The target, the mRNA interferase YafO: MGVSVTVHKDVEFHEVAIVYAKLLEHWKRTALLPSVFGRDGQWEHNSRTLDSNIYKLHIRMPDEIPWEKYKPQIDRYSDNYLVYVQHWMDSKSFQVISIMSPKAHELAKTSFLTELERRAEEFHSI

The starting minibinder: DEEDEELEKIIDLIMEIVNKLPPSRRKFVAEILIKQLAFAINNGDLEKLFDFLESLLDEADKNQ

Predicted structure:
Amino acid sequence: MGVSVTVHKDVEFHEVAIVYAKLLEHWKRTALLPSVFGRDGQWEHNSRTLDSNIYKLHIRMPDEIPWEKYKPQIDRYSDNYLVYVQHWMDSKSFQVISIMSPKAHELAKTSFLTELERRAEEFHSI
Amino acid sequence: DEEDEELEKIIDLIMEIVNKLPPSRRKFVAEILIKQLAFAINNGDLEKLFDFLESLLDEADKNQ
Repeated sequence: MGVSVTVHKDVEFHEVAIVYAKLLEHWKRTALLPSVFGRDGQWEHNSRTLDSNIYKLHIRMPDEIPWEKYKPQIDRYSDNYLVYVQHWMDSKSFQVISIMSPKAHELAKTSFLTELERRAEEFHSI
Repeated sequence: DEEDEELEKIIDLIMEIVNKLPPSRRKFVAEILIKQLAFAINNGDLEKLFDFLESLLDEADKNQ
């Protein structure tokens, strides 16, 4: 076991974040992919988010249709992101810092990435 | 283990129920049901919620 996932106090869609944090904990522990989780990645052109260990996970929201189990994770694209951070000192400790929905990729082109960096720094400082 | 599998089943039931609704009602009902699930996670009532959702889905199927 040993995997722990928390939720940032300022997270959007707080109840979704609570539920999906439990799914994230299960996925990191077992590698069993939930049907609402899709492509996992980073903002590879943004060094500040990379340095902060920020990941963006494509998700389906509860009012959407989940992916079929046979669809490979790398092919599961959406415009909603669950944004999570892996702790710099404890590789089994994670936090959900944002739910970006709808139009997540447009929001990611704004100064909102700076807010994600702020939330990530708060998590790293505990 | 059984609780982790039950959580995924509950999420699948919620999404199935929501998607049987007219589009205009989906966000509102999804919000209600996900709030109930978040509460059940914190209070250990997952089995009761699962039973309720199965019953709700059965009623929806009878009306089709």

The site comprised a helical stretch of YafO from E15 to R29 and the loops holding V36 and P62 to P66. The binder's first helix laid L7, I11 and M15 against this surface, while its second contributed A30, I34, L37, A38 and I41. Binder D4 and K27 formed salt bridges with target R29 and D63, respectively. All structures and changes in binding were predicted by computer, and none was measured experimentally.

## D12E and K35N

With D12E and K35N, computed binding fell sharply. In the binder's first helix, the longer E12 gained a hydrogen bond to target S35 and a salt bridge to target K69. In the second, N35 still touched target E15 but lacked lysine's complementary charge, a possible cost that the new polar contacts did not offset.

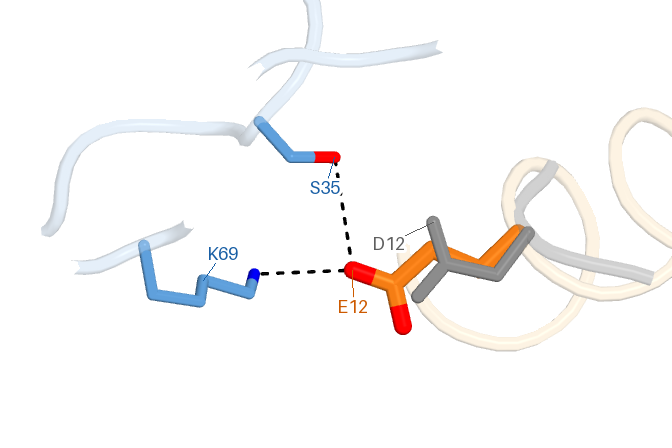
D12E near target S35 and K69, with the old side chain gray, the new one orange and target residues blue. Here and below, any dashes link polar atoms that lie close in one sampled model; a bond that most other predictions lack is treated as absent in the text.

## I11F and N19M

Combining I11F and N19M strengthened the modelled interaction. The ring of F11 kept isoleucine's contacts with target V19 and L23 and extended to Y20 and V36. Where asparagine had only grazed the target loop, M19 rested against E64, I65 and P66. Either swap could have helped by burying more nonpolar surface, and both were carried forward.

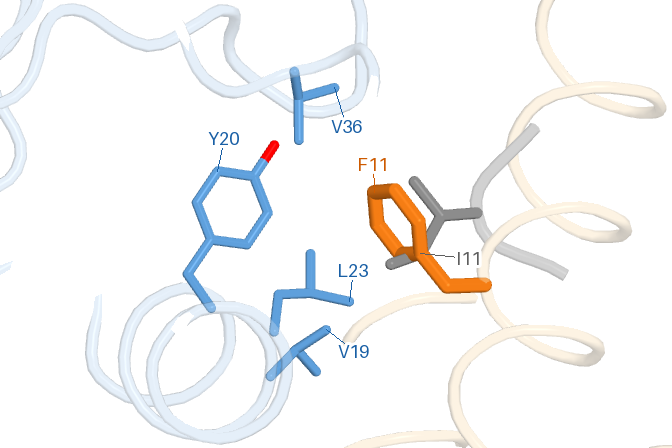
I11F with target V19, Y20, L23 and V36.

## R26N, I34Y and A38Y

The variant with R26N, I34Y and A38Y was expected to be a much weaker binder than the best design so far. No reliable complex emerged. Previously, R26 had met target D63, I34 had nestled among target E15, V16, V19 and P62, and A38 had faced target E15 and I18. The tyrosines may have overcrowded the second helix's contact face.

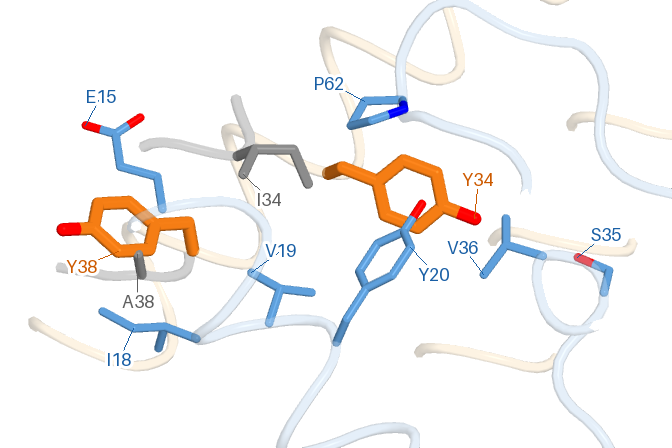
I34Y and A38Y with target E15, I18, V19, Y20, S35, V36 and P62.

## M15D, R26K and K27N

Together, M15D, R26K and K27N were predicted to diminish binding greatly. The binder's placement became uncertain. M15 had lain on target P62 and P66, a nonpolar setting probably ill suited to aspartate, and K27N removed a positive charge beside target D63.

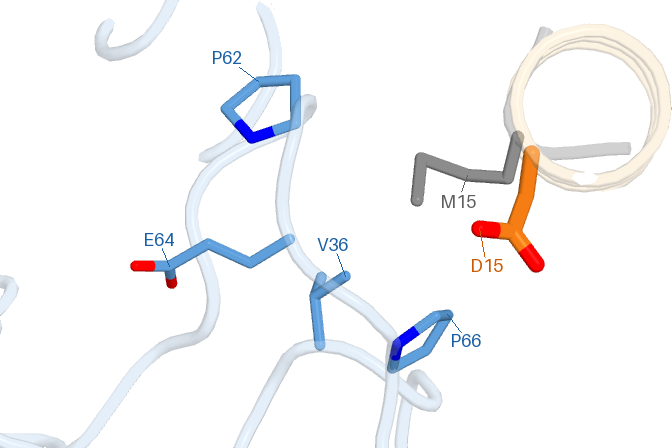
M15D, overlaid on the earlier design's pose, with target V36, P62, E64 and P66.

## R26H and A38F

Computed binding dropped steeply with R26H and A38F. Again there was no dependable pose to inspect. Histidine gave up arginine's reach and most of its charge near target D63, while phenylalanine put a ring where only a methyl group had faced target E15 and I18.

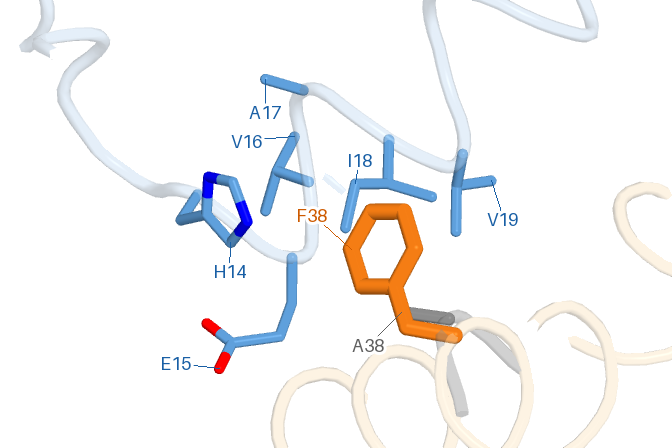
A38F, overlaid on the earlier design's pose, with target H14 through V19.

## L7I, F11M and K27N

The swaps L7I, F11M and K27N weakened the modelled interaction. I7 stayed on target K22, and N27 hydrogen-bonded to target D63. M11 touched target Y20 and P62 but lost the ring's contacts with V19, L23 and V36, suggesting that a flexible chain covered this patch less well.

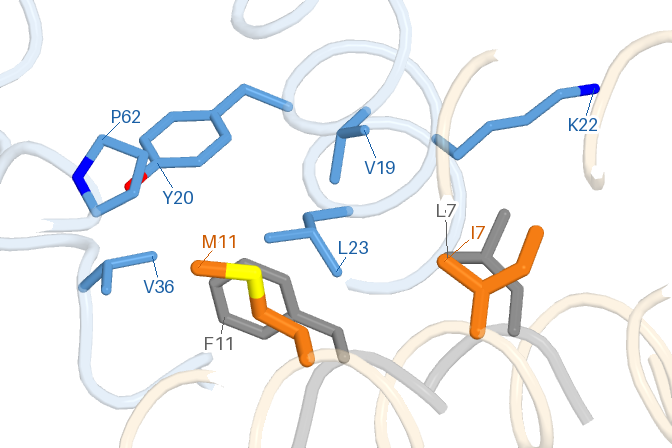
F11M and L7I with target V19, Y20, K22, L23, V36 and P62.

## L7D, M19W and A38L

A far weaker binder was predicted from L7D, M19W and A38L. The complex could not be modelled with confidence. Aspartate removed leucine's nonpolar contact with target K22, tryptophan added bulk against target E64 to P66, and leucine enlarged the side chain facing target E15 and I18. Any of these could have been responsible.

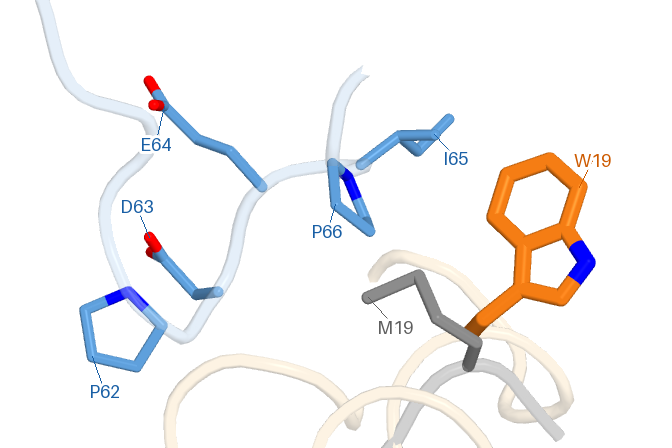
M19W with target P62 through P66.

## K27Y and N42Y

Introducing K27Y and N42Y sent computed binding far down. K27 had touched target D63, whereas N42 had only brushed target I18. Lost charge pairing or added bulk at either end of the second helix might explain the result, but the pose was too uncertain to tell.

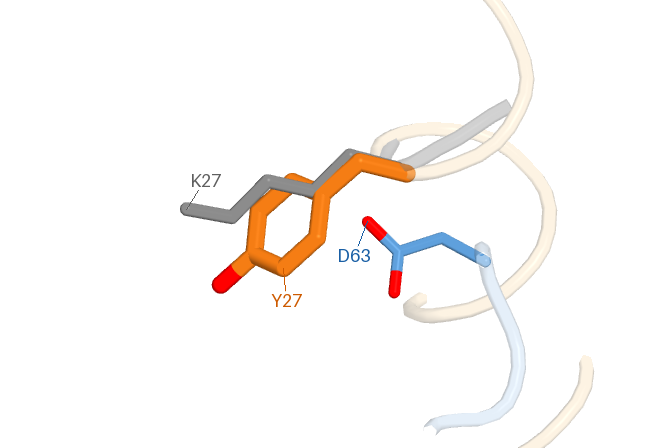
K27Y, overlaid on the earlier design's pose, with target D63.

## M19T, K27D and K35F

With M19T, K27D and K35F, the modelled interaction became much weaker. No trustworthy arrangement was found. Both lysines had faced acidic target residues, D63 and E15, and aspartate at binder position 27 would be expected to repel D63. Threonine also lacked methionine's reach toward target E64 to P66.

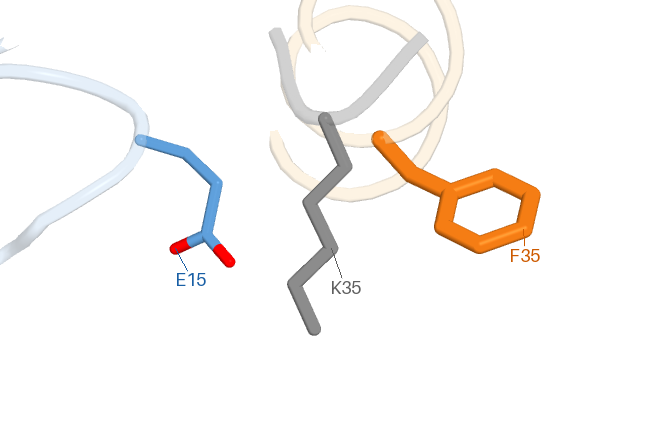
K35F, overlaid on the earlier design's pose, with target E15.

## L7I and M15L

The pair L7I and M15L was predicted to boost binding. I7 remained on target K22 and L15 on target P62 and P66, while binder E8 newly touched target L23. The contacts hardly explained the gain, though leucine, being less flexible than methionine, may have fitted the prolines at lower cost. This variant became the best design so far.

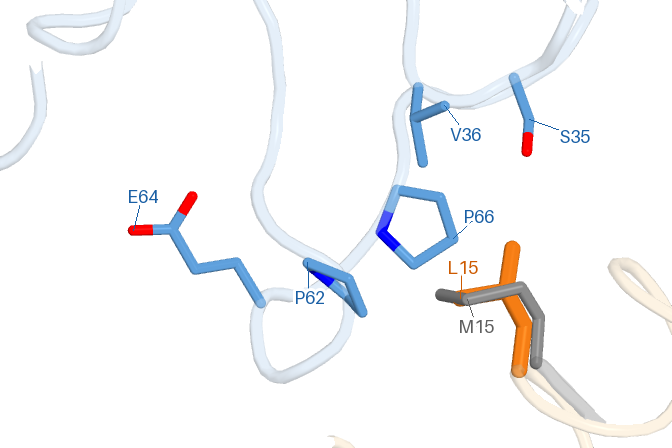
M15L with target S35, V36, P62, E64 and P66.

## I7G and I34F

Swapping in I7G and I34F was expected to give a much weaker binder. The prediction did not settle on a credible complex. Glycine removed the side chain resting on target K22 and tends to loosen helices. Phenylalanine, like the earlier tyrosine, may have been too large for I34's place between target V16, V19 and P62.

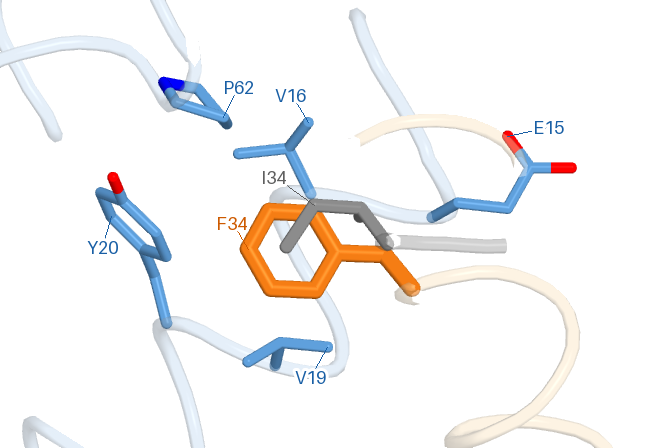
I34F with target E15, V16, V19, Y20 and P62.

## V18I and R26G

Computed binding went down with V18I and R26G. I18 skimmed target P62, much as valine had, while G26 lost arginine's light touch on target D63 and I65. Binder M19 also lost target E64, and binder I34 lost target V19, hinting that these peripheral swaps had shifted the main contact face.

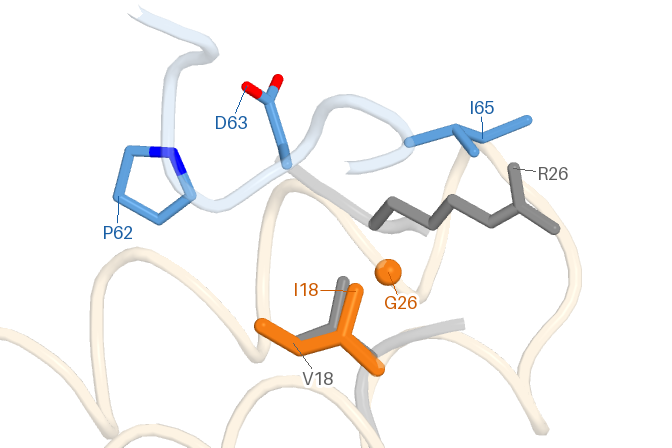
V18I and R26G with target P62, D63 and I65.

## D1S, E8V and F52E

The modelled interaction grew stronger with D1S, E8V and F52E. S1, at the binder's tip, just reached target R29, and position 52 in the third helix stayed clear of the target. V8 kept glutamate's contact with target H26 but not L23, and binder D4 lost H26. The contacts offered no clear explanation, and all three swaps were kept.

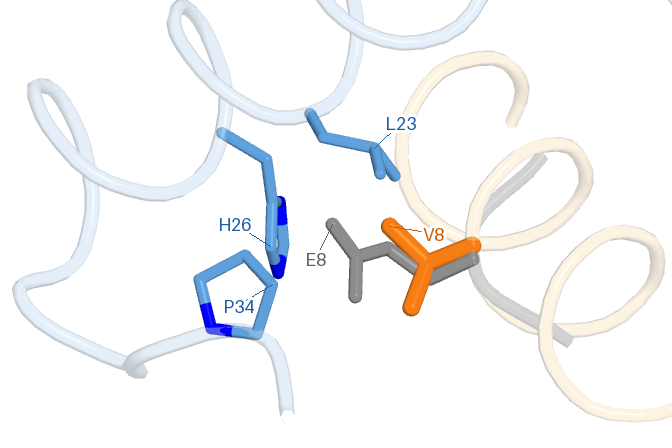
E8V with target L23, H26 and P34.

## F11M, L15Y and A30Q

Against this new baseline, F11M, L15Y and A30Q were predicted to diminish binding severely. M11 retained only target V19, Y15 retained only target P66, and binder M19 came away from target I65 and P66. Q30, in the second helix, added a hydrogen bond to the backbone of target P62, apparently too little to replace the lost nonpolar packing.

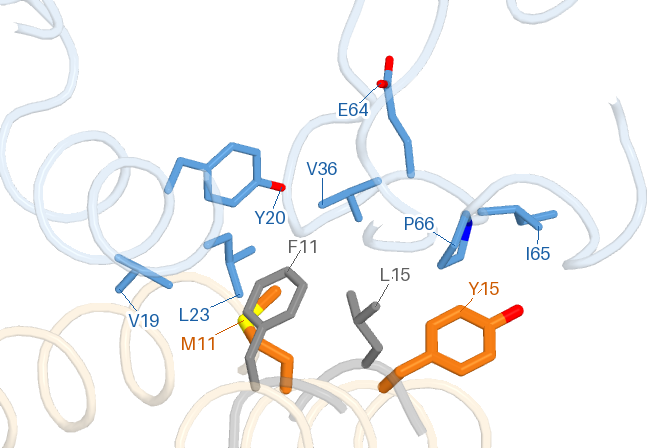
F11M and L15Y with target V19, Y20, L23, V36, E64, I65 and P66.

## V8N and V18F

The combination of V8N and V18F lowered computed binding substantially. The binder could not be placed reliably. Asparagine made the contact with target H26 polar, while phenylalanine may not have fitted where valine had sat just within reach of target P62 and D63.

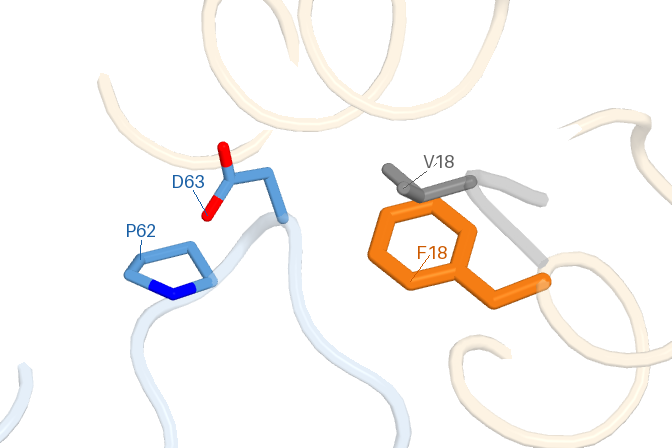
V18F with target P62 and D63.

## F11V and A38K

With F11V and A38K, the design was expected to be a weaker binder. V11 reached only target L23, giving up V19, Y20 and V36, probably because it was too short. K38 kept alanine's contacts with target E15 and I18, so a longer side chain could be accommodated there, although binder I41 lost target I18.

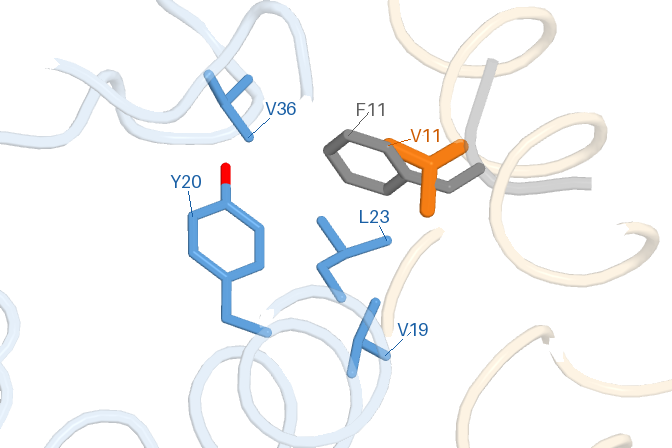
F11V with target V19, Y20, L23 and V36.

## The final design and the target's preferences

The best design overall carried D1S, L7I, E8V, I11F, M15L, N19M and F52E, and was predicted to bind far more strongly than the start, with a confidently modelled interface.

Its sequence: SEEDEEIVKIFDLILEIVMKLPPSRRKFVAEILIKQLAFAINNGDLEKLFDELESLLDEADKNQ

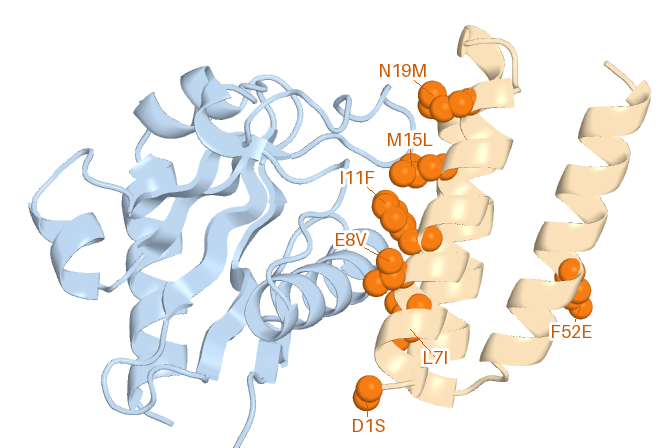
The final complex, with the target pale blue, the binder pale orange and side chains that differ from the start as orange spheres.

Because swaps always came in groups, preferences at single positions remained inferences. On the binder's first helix, the predictions favored a continuous nonpolar face: phenylalanine at 11 over target V19, Y20, L23 and V36, leucine at 15 against target V36, P62 and P66, and methionine at 19 along target E64 to P66. Branched aliphatic residues at 7 and 8 suited target K22 and H26.

On the second helix, the predictions favored the original residues: aliphatic I34, L37 and I41 around target V19, and small alanines at 30 and 38. They also favored keeping binder R26 and K27 near target D63, and binder K35 near target E15.

The changes to avoid, judging by computed binding, were replacing the ring at binder position 11 with a smaller or more flexible chain, putting aromatics at 15, 18, 34 or 38, and placing aspartate at 7, 15 or 27. Added hydrogen bonds did not rescue variants that also gave up nonpolar packing or a complementary charge.